# Editing a minibinder against a RelE/ParE family toxin

The target is a type II toxin-antitoxin system RelE/ParE family toxin, or possibly one domain of it.

Target sequence: MKFDIHLSSSAQKFLKRTSKDCYQRIVKRLEELSEDPFPASARRVIGRKEKVFRVRVGNYRILYVVYLDRNTVLISNIDKRPRVYRK

Starting minibinder, 92 residues: GEKVTVKLNLGGREVELTLRLPFRDAYERVKRQTKGLPPEERMLVNMAFIMAEESIERGKPVDDFPPDMSPEQKEQVRQMMAAFAELMRRAQ

The predicted pose of the binder on its target:
């Protein structure tokens, strides 16, 4: 089963501005999410209004919402990982 | 490592998984052993494992599900989360 990937406006802006290498790595990860939105590296992120999961790509994280009934993954944000956040 | 068995209830069917302690590779074993399930059920199992991991890390239940899940789906996921979490606690 394959999920449709939809990008938020902020995720689209990030991809337009990022380096070629980062772009390629993130797109590859998005394609992997389209095949399986629950990879081993995924985590459930608690305490946000959106019901997001998170995966990491190098120094970046991808936050996304899964709509199982519509086979859709919404990429809500892509940003740089905080280094000391909640440690 | 020690082999342990997890029994999951998927819509009235019992699905049995064999995992190993310590749980370093447990999720990959779950994915391999559930490849034969219908895709929707496989996604519920995978989600339950990830959410169980989060509940162990937090030290309390995680009951904040993705949008548009039916009450039946949520209950199935809760039951599977409990089964996975019990094994994760034993492995600590």
């Amino acid at each position: 089963m394959k999920f449709d990937i939809h990008l938020s406006s902020s995720a689209q802006k990030f991809l337009k501005r990022t380096s070629k290498d980062c772009y390629q790595r993130i797109v590859k990860r998005l394609e992997e999410l389209s095949e399986d939105p629950f990879p081993a590296s995924a985590r459930r992120v608690i305490g946000r209004k959106e019901k997001v999961f998170r995966v990491r790509v190098g120094n970046y994280r991808i936050l996304y919402v899964v709509y199982l009934d519509r086979n859709t993954v919404l990429i809500s944000n892509i940003d740089k990982r905080p280094r000391v956040y909640r440690k | 490592g020690e082999k342990v068995t997890v029994k999951l209830n998927l819509g009235g069917r019992e699905v049995e998984l064999t995992l190993r302690l310590p749980f370093r590779d447990a999720y990959e074993r779950v994915k391999r052993q559930t490849k034969g399930l219908p895709p929707e059920e496989r996604m519920l199992v995978n989600m339950a494992f990830i959410m169980a991991e989060e509940s162990i890390e937090r030290g309390k239940p995680v009951d904040d599900f993705p949008p548009d899940m039916s009450p039946e789906q949520k209950e199935q996921v809760r039951q599977m989360m409990a089964a996975f979490a019990e094994l994760m606690r034993r492995a600590q």

All structures and outcomes here are computed predictions of binding, and none comes from an experiment.

## Trial 1: N46R

N46R, in the binder's second helix, is far inferior to the starting design by the score. The asparagine rests against the target's F38, and with arginine the complex can no longer be modelled with confidence. A long, charged side chain may be hard to accommodate beside that ring in this design, but there is no dependable structure to check. We keep the asparagine.

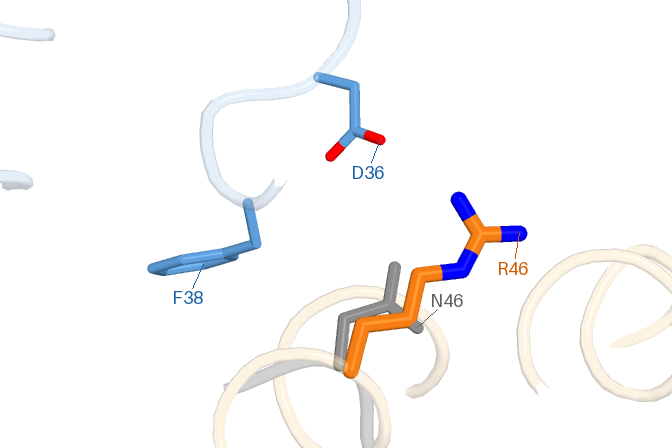
N46R laid onto the earlier design's pose near target D36 and F38, with the old side chain gray, the new one orange and target residues blue. These views use one predicted model apiece and draw its polar contacts as dashes; the discussion ignores those that don't recur across predictions.

## Trial 2: Y27M

By the score, Y27M is far superior, and it becomes the best design so far. In the binder's first helix, the tyrosine lies across target F38, P39 and A40 and hydrogen-bonds to the backbone of F38. Methionine touches only A40. Binder K31 also reaches A40 now, while binder M43 loses target F3 and binder N46 loses target F38.

The contacts alone do not explain the gain. Perhaps a slim, flexible side chain lets the helix settle against this target loop more comfortably than a rigid ring does.

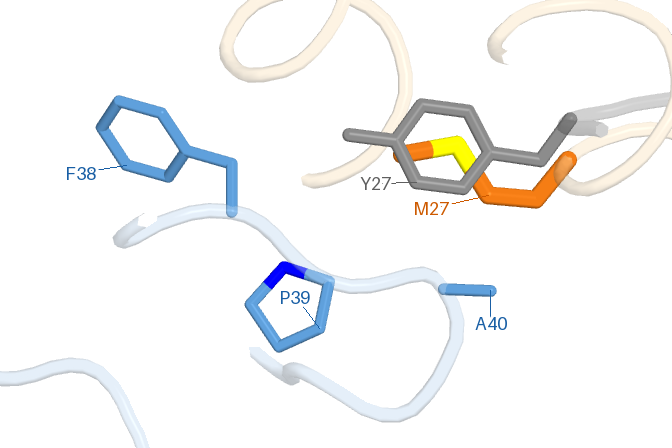
Y27M beside target F38, P39 and A40.

## Trial 3: K31Y

One turn along the first helix, K31Y proves far inferior by the score to the best design so far, and is dropped. The lysine forms a salt bridge with target D36, donates a hydrogen bond to the backbone of F38 and lies against the target's P39 and A40. The tyrosine variant has no reliable placement on the target. A neutral ring cannot supply that salt bridge, which is a likely part of the problem.

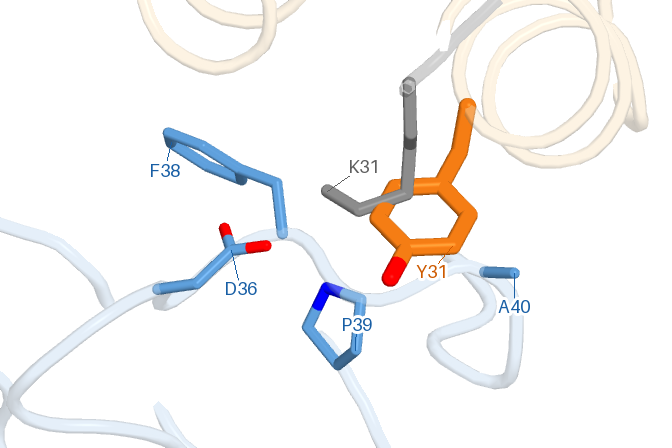
K31Y with target D36, F38, P39 and A40.

## Trial 4: I50M

I50M comes out far inferior by the score, so the isoleucine stays. From the second helix, it fits among target F38, A42, R43 and F53, a largely nonpolar site with two aromatic rings. Methionine is hydrophobic too, yet leaves the predicted binding mode uncertain. I suspect shape matters here, since methionine is longer, unbranched and more mobile.

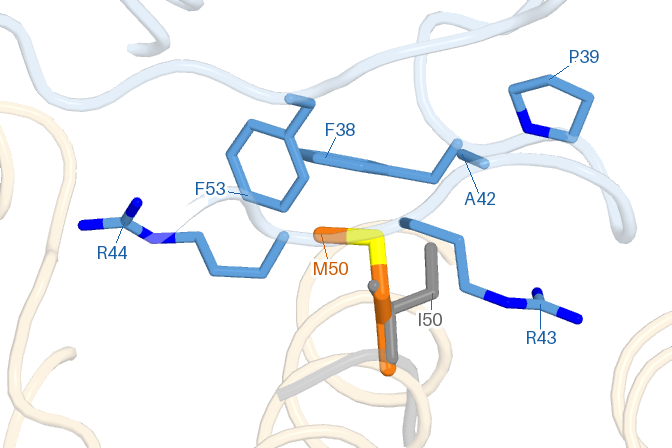
I50M laid onto the earlier design's pose, near target F38, A42, R43 and F53.

## Trial 5: I50Y/D64E

The pair I50Y/D64E is far inferior by the score and is set aside. Tyrosine puts a large ring where isoleucine meets target F38 and F53. Glutamate lengthens an aspartate in the binder's loop that makes salt bridges with target R44 and K51, along with a backbone hydrogen bond to R44. No convincing complex emerges. Crowding at position 50 and a displaced charge at 64 are both plausible, and this trial cannot separate them.

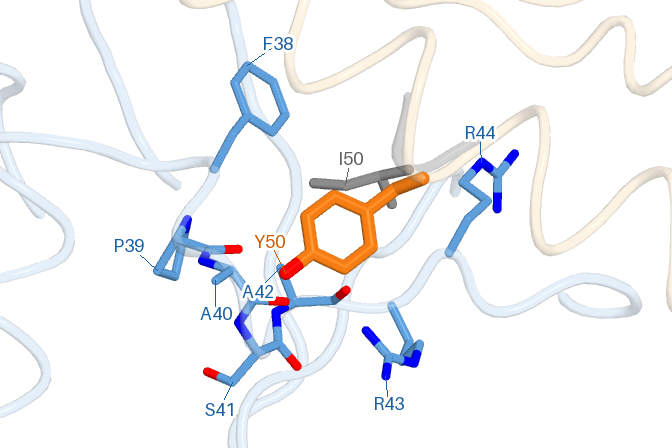
I50Y laid onto the earlier design's pose, near target residues including F38, A42, R43 and R44.

## Trial 6: L44V

With L44V, in the second helix, the design is far inferior by the score, and we retain leucine. It only grazes target L68, so its interface contacts do not explain why the valine variant lacks a trustworthy pose. Valine is shorter and less comfortable in a helix, and it may disturb the binder's own packing.

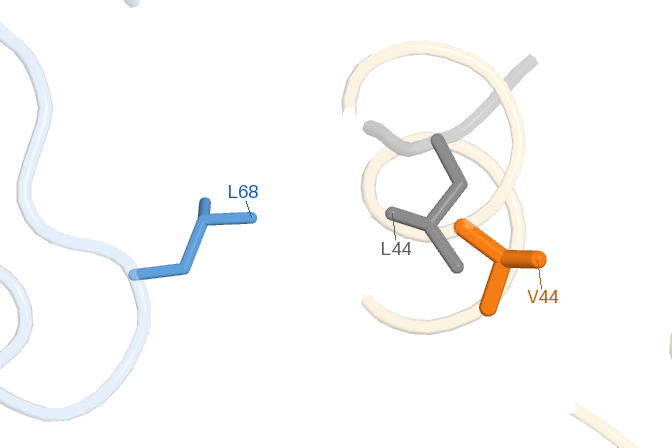
L44V near target L68.

## Trial 7: P39I/E54L

P39I/E54L, both in the binder's second helix, gives a design inferior by the score, and neither edit is kept. Isoleucine touches target M1 as the proline does, and leucine lies against target R44 and I46 as the glutamate does. Elsewhere, binder M43, N46 and P67 gain contacts with target F3, F38 and K51, respectively, while binder K31 loses target A40 and binder V62 loses target I46.

Removing an acid beside a basic stretch of the target could be costly, as could losing a proline that shapes the helix. Either edit might be responsible.

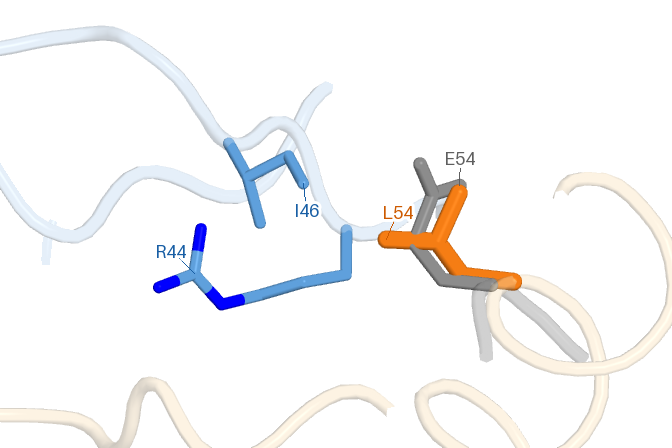
E54L against target R44 and I46.

## Trial 8: D64Q

On its own, D64Q is inferior by the score, so the binder's loop keeps its aspartate. Glutamine preserves the backbone hydrogen bond to target R44 and still leans on K51, but the salt bridges to both disappear. With the other contacts intact, the natural inference is that negative charge here contributes to predicted binding.

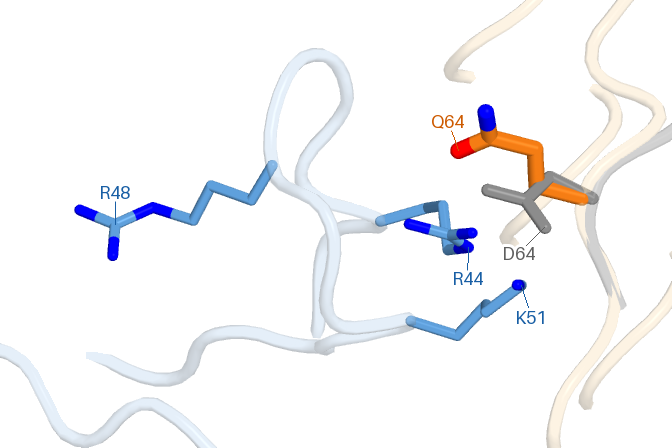
D64Q among target R44, R48 and K51.

## Trial 9: F65Y

F65Y leaves the score essentially unchanged and is not adopted. Either ring at this loop position merely brushes target K51, and the added hydroxyl finds no partner on the target. Binder M43 picks up target F3 and binder P67 picks up target K51, with no evident benefit.

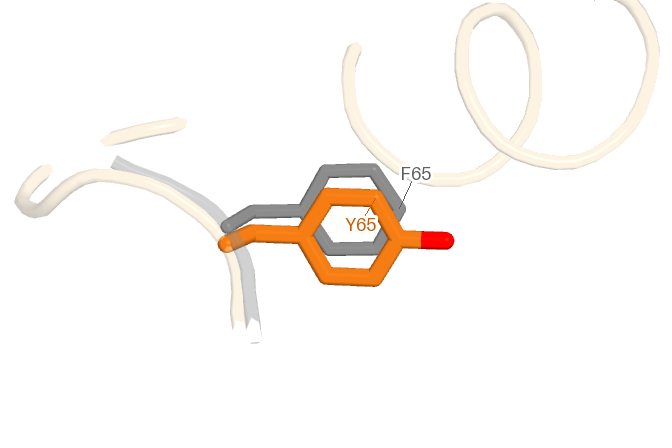
F65Y, with no target residue close enough to be drawn.

## Trial 10: E57R/R58Q

Together, E57R/R58Q are superior by the score, and both join Y27M in the best design so far. They sit late in the second helix. The glutamate at 57 has no consistent contact with the target, whereas arginine lies against target R43, despite their like charges. Glutamine at 58 keeps the old arginine's contact with target I46. Binder E54 now forms a salt bridge with target R43, and binder P67 touches target K51.

The new salt bridge is an attractive explanation, and it involves a binder residue that was not edited. We cannot tell which edit brings it about, or which accounts for the gain.

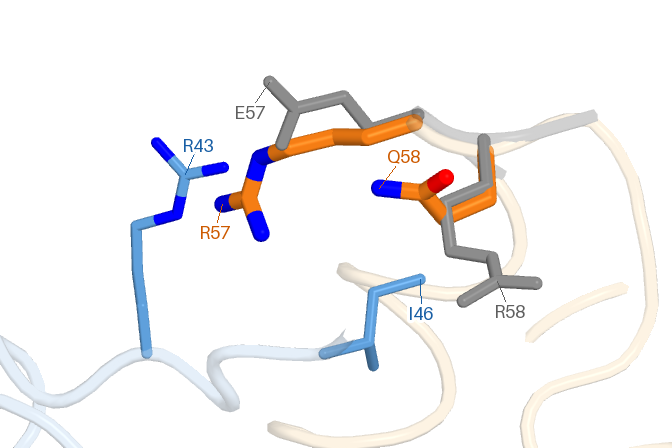
E57R/R58Q beside target R43 and I46.

## Trial 11: K31Y

Made on this new background, K31Y is again far inferior by the score and is discarded. Here the lysine holds target D36 by a salt bridge, hydrogen-bonds to the F38 backbone and touches target P39. Once more, tyrosine yields no dependable complex, so the edits at the far end of the second helix evidently do not compensate.

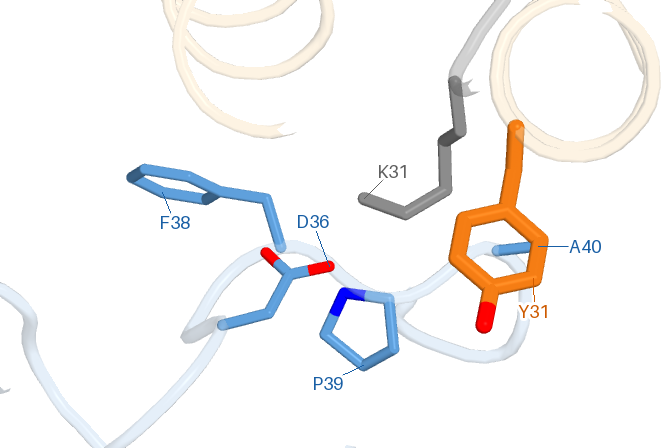
K31Y near target D36, F38, P39 and A40.

## Trial 12: N46R

This time N46R is level by the score with the best design so far, which remains unchanged. The asparagine hardly reaches target F38 in this design, while arginine lies against the ring and forms a salt bridge with target D36. Meanwhile, binder K31 loses its hydrogen bond to the F38 backbone, and binder M47 trades target F53 for L68.

The gains and losses may cancel. Since the same edit was so damaging in the starting design, its effect appears to depend on the surrounding binder residues.

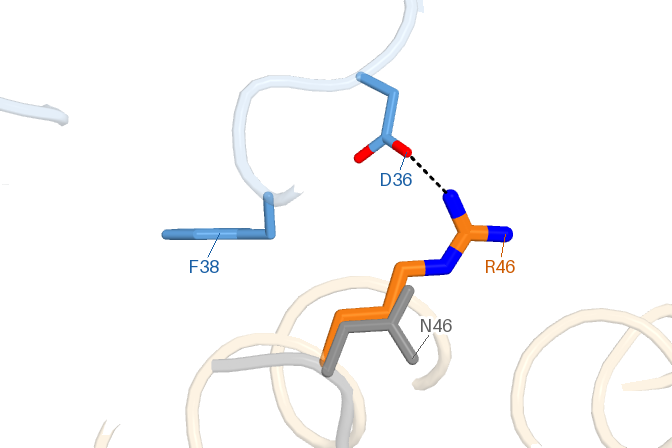
N46R with target D36 and F38.

## Trial 13: K31V

The score puts K31V down as far inferior, and lysine stays. Valine has neither the charge to pair with target D36 nor a side-chain donor for the F38 backbone, and the variant cannot be placed with confidence. A small aliphatic residue and a large aromatic one now give the same result, which points to the lysine's charged tip and reach as the features that matter.

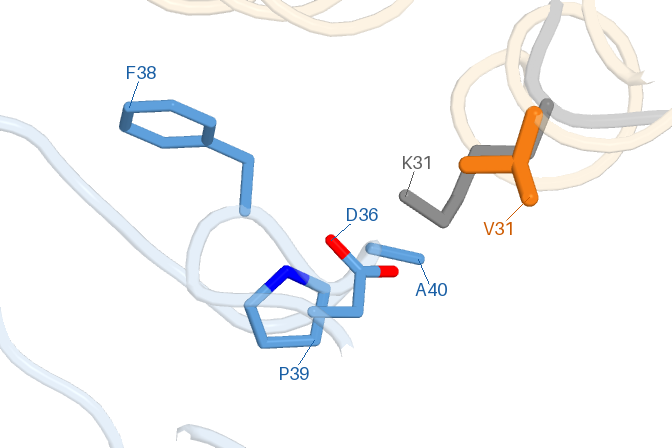
K31V laid onto the earlier design's pose, near target D36, F38, P39 and A40.

## Trial 14: I50L

I50L makes no real difference to the score, and we continue with isoleucine. Leucine keeps the contacts with target F38, A42 and F53 but gives up R43, while binder N46 settles against target F38. Set beside the methionine result, this suggests that the site accepts a compact, branched hydrophobic residue with either branching pattern, although the two were tried on different backgrounds.

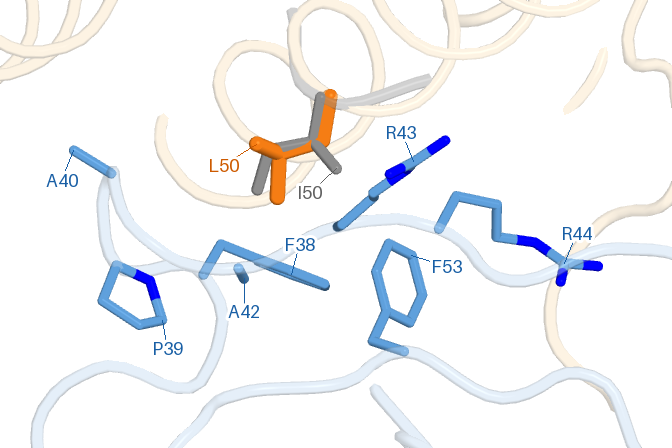
I50L among target residues including F38, A42, R43 and F53.

## Trial 15: E28Q

The score is about the same with E28Q, which is not carried forward. In the first helix, the glutamate touches target A40, and glutamine only skims it. The acid has no salt bridge with the target to lose, which may be why removing its charge matters so little.

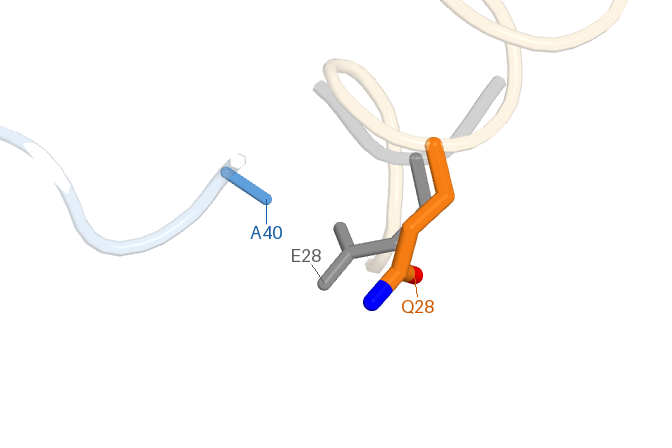
E28Q near target A40.

## Trial 16: M27K/M43D

M27K/M43D is inferior by the score, so both methionines remain. Lysine at 27 still touches target A40 and adds a hydrogen bond to its backbone. In the second helix, methionine at 43 covers target F3, P37 and F38, whereas aspartate keeps only F38 and brings its charge close to target D36. Binder E40 also loses target M1, and binder I50 gains target R44.

Lost nonpolar packing and repulsion between acids make M43D the likelier culprit, but neither edit is tested alone.

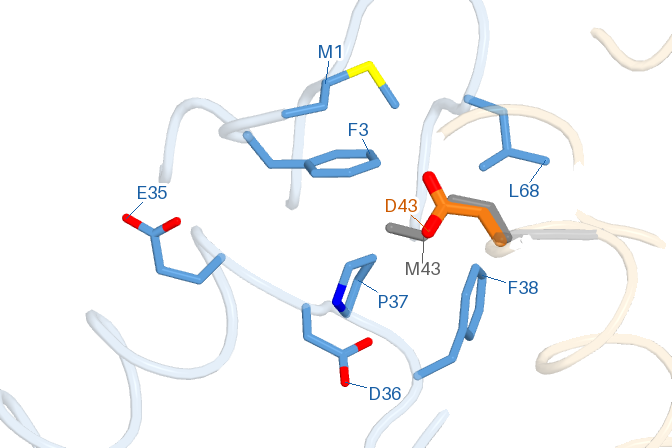
M43D near target residues including F3, D36, P37 and F38.

## Trial 17: E28V

E28V is on a par with the best design so far by the score, and glutamate is retained. Like glutamine, valine makes only a glancing contact with target A40. Acidic, neutral polar and hydrophobic side chains all fare alike, suggesting that this position is peripheral to the interface.

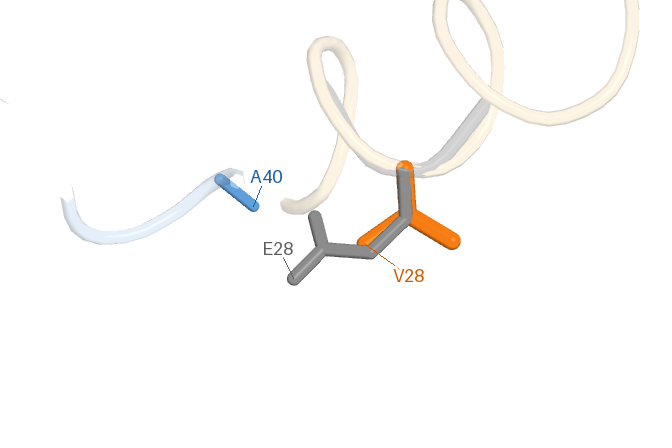
E28V beside target A40.

## The final design: Y27M/E57R/R58Q

The best design overall carries Y27M/E57R/R58Q. It is far superior to the start by the score, and its interface is predicted with confidence.

Final sequence: GEKVTVKLNLGGREVELTLRLPFRDAMERVKRQTKGLPPEERMLVNMAFIMAEESIRQGKPVDDFPPDMSPEQKEQVRQMMAAFAELMRRAQ

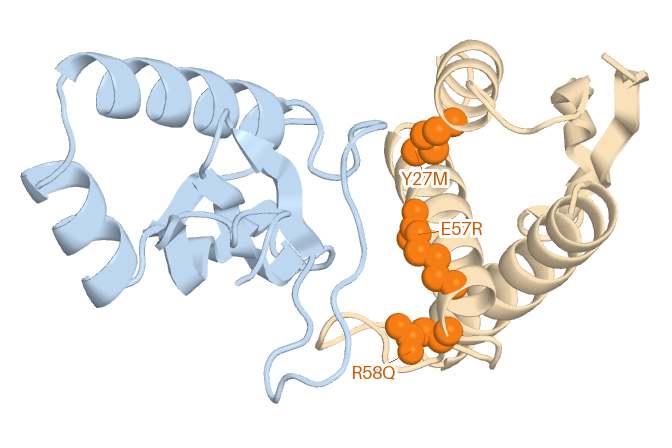
The whole final complex, with the target pale blue, the binder pale orange and the side chains that differ from the start as orange spheres.

## What this target wants from a binder

The predictions favor nonpolar cover for the target's F38 and its neighbors F3, P37, A42 and F53, supplied by binder M43, M47 and I50. Position 50 does best with isoleucine or leucine, and methionine is best avoided there. An acid at 43 is suspect, though it was tried only in a pair. Beside target A40, methionine at binder position 27 is strongly preferred to tyrosine, even though it makes less contact.

Around this patch, the predictions favor complementary charges. Binder K31 pairs with target D36 and hydrogen-bonds to the F38 backbone, and neither tyrosine nor valine can replace it. Binder D64 should stay acidic for target R44 and K51. Binder E54 pairs with target R43 once R57 and Q58 are present, a combination favored as a whole. In the binder's loop, P66 and P67 lie against the target's strands and D68 pairs with target R70, but these positions remain untested.

Binder positions 28 and 65 tolerate the substitutions tried without gaining from them, and arginine at 46 is neutral at best. A light contact does not always mean a free position, however: the predictions strongly favor leucine over valine at binder position 44, which scarcely meets the target.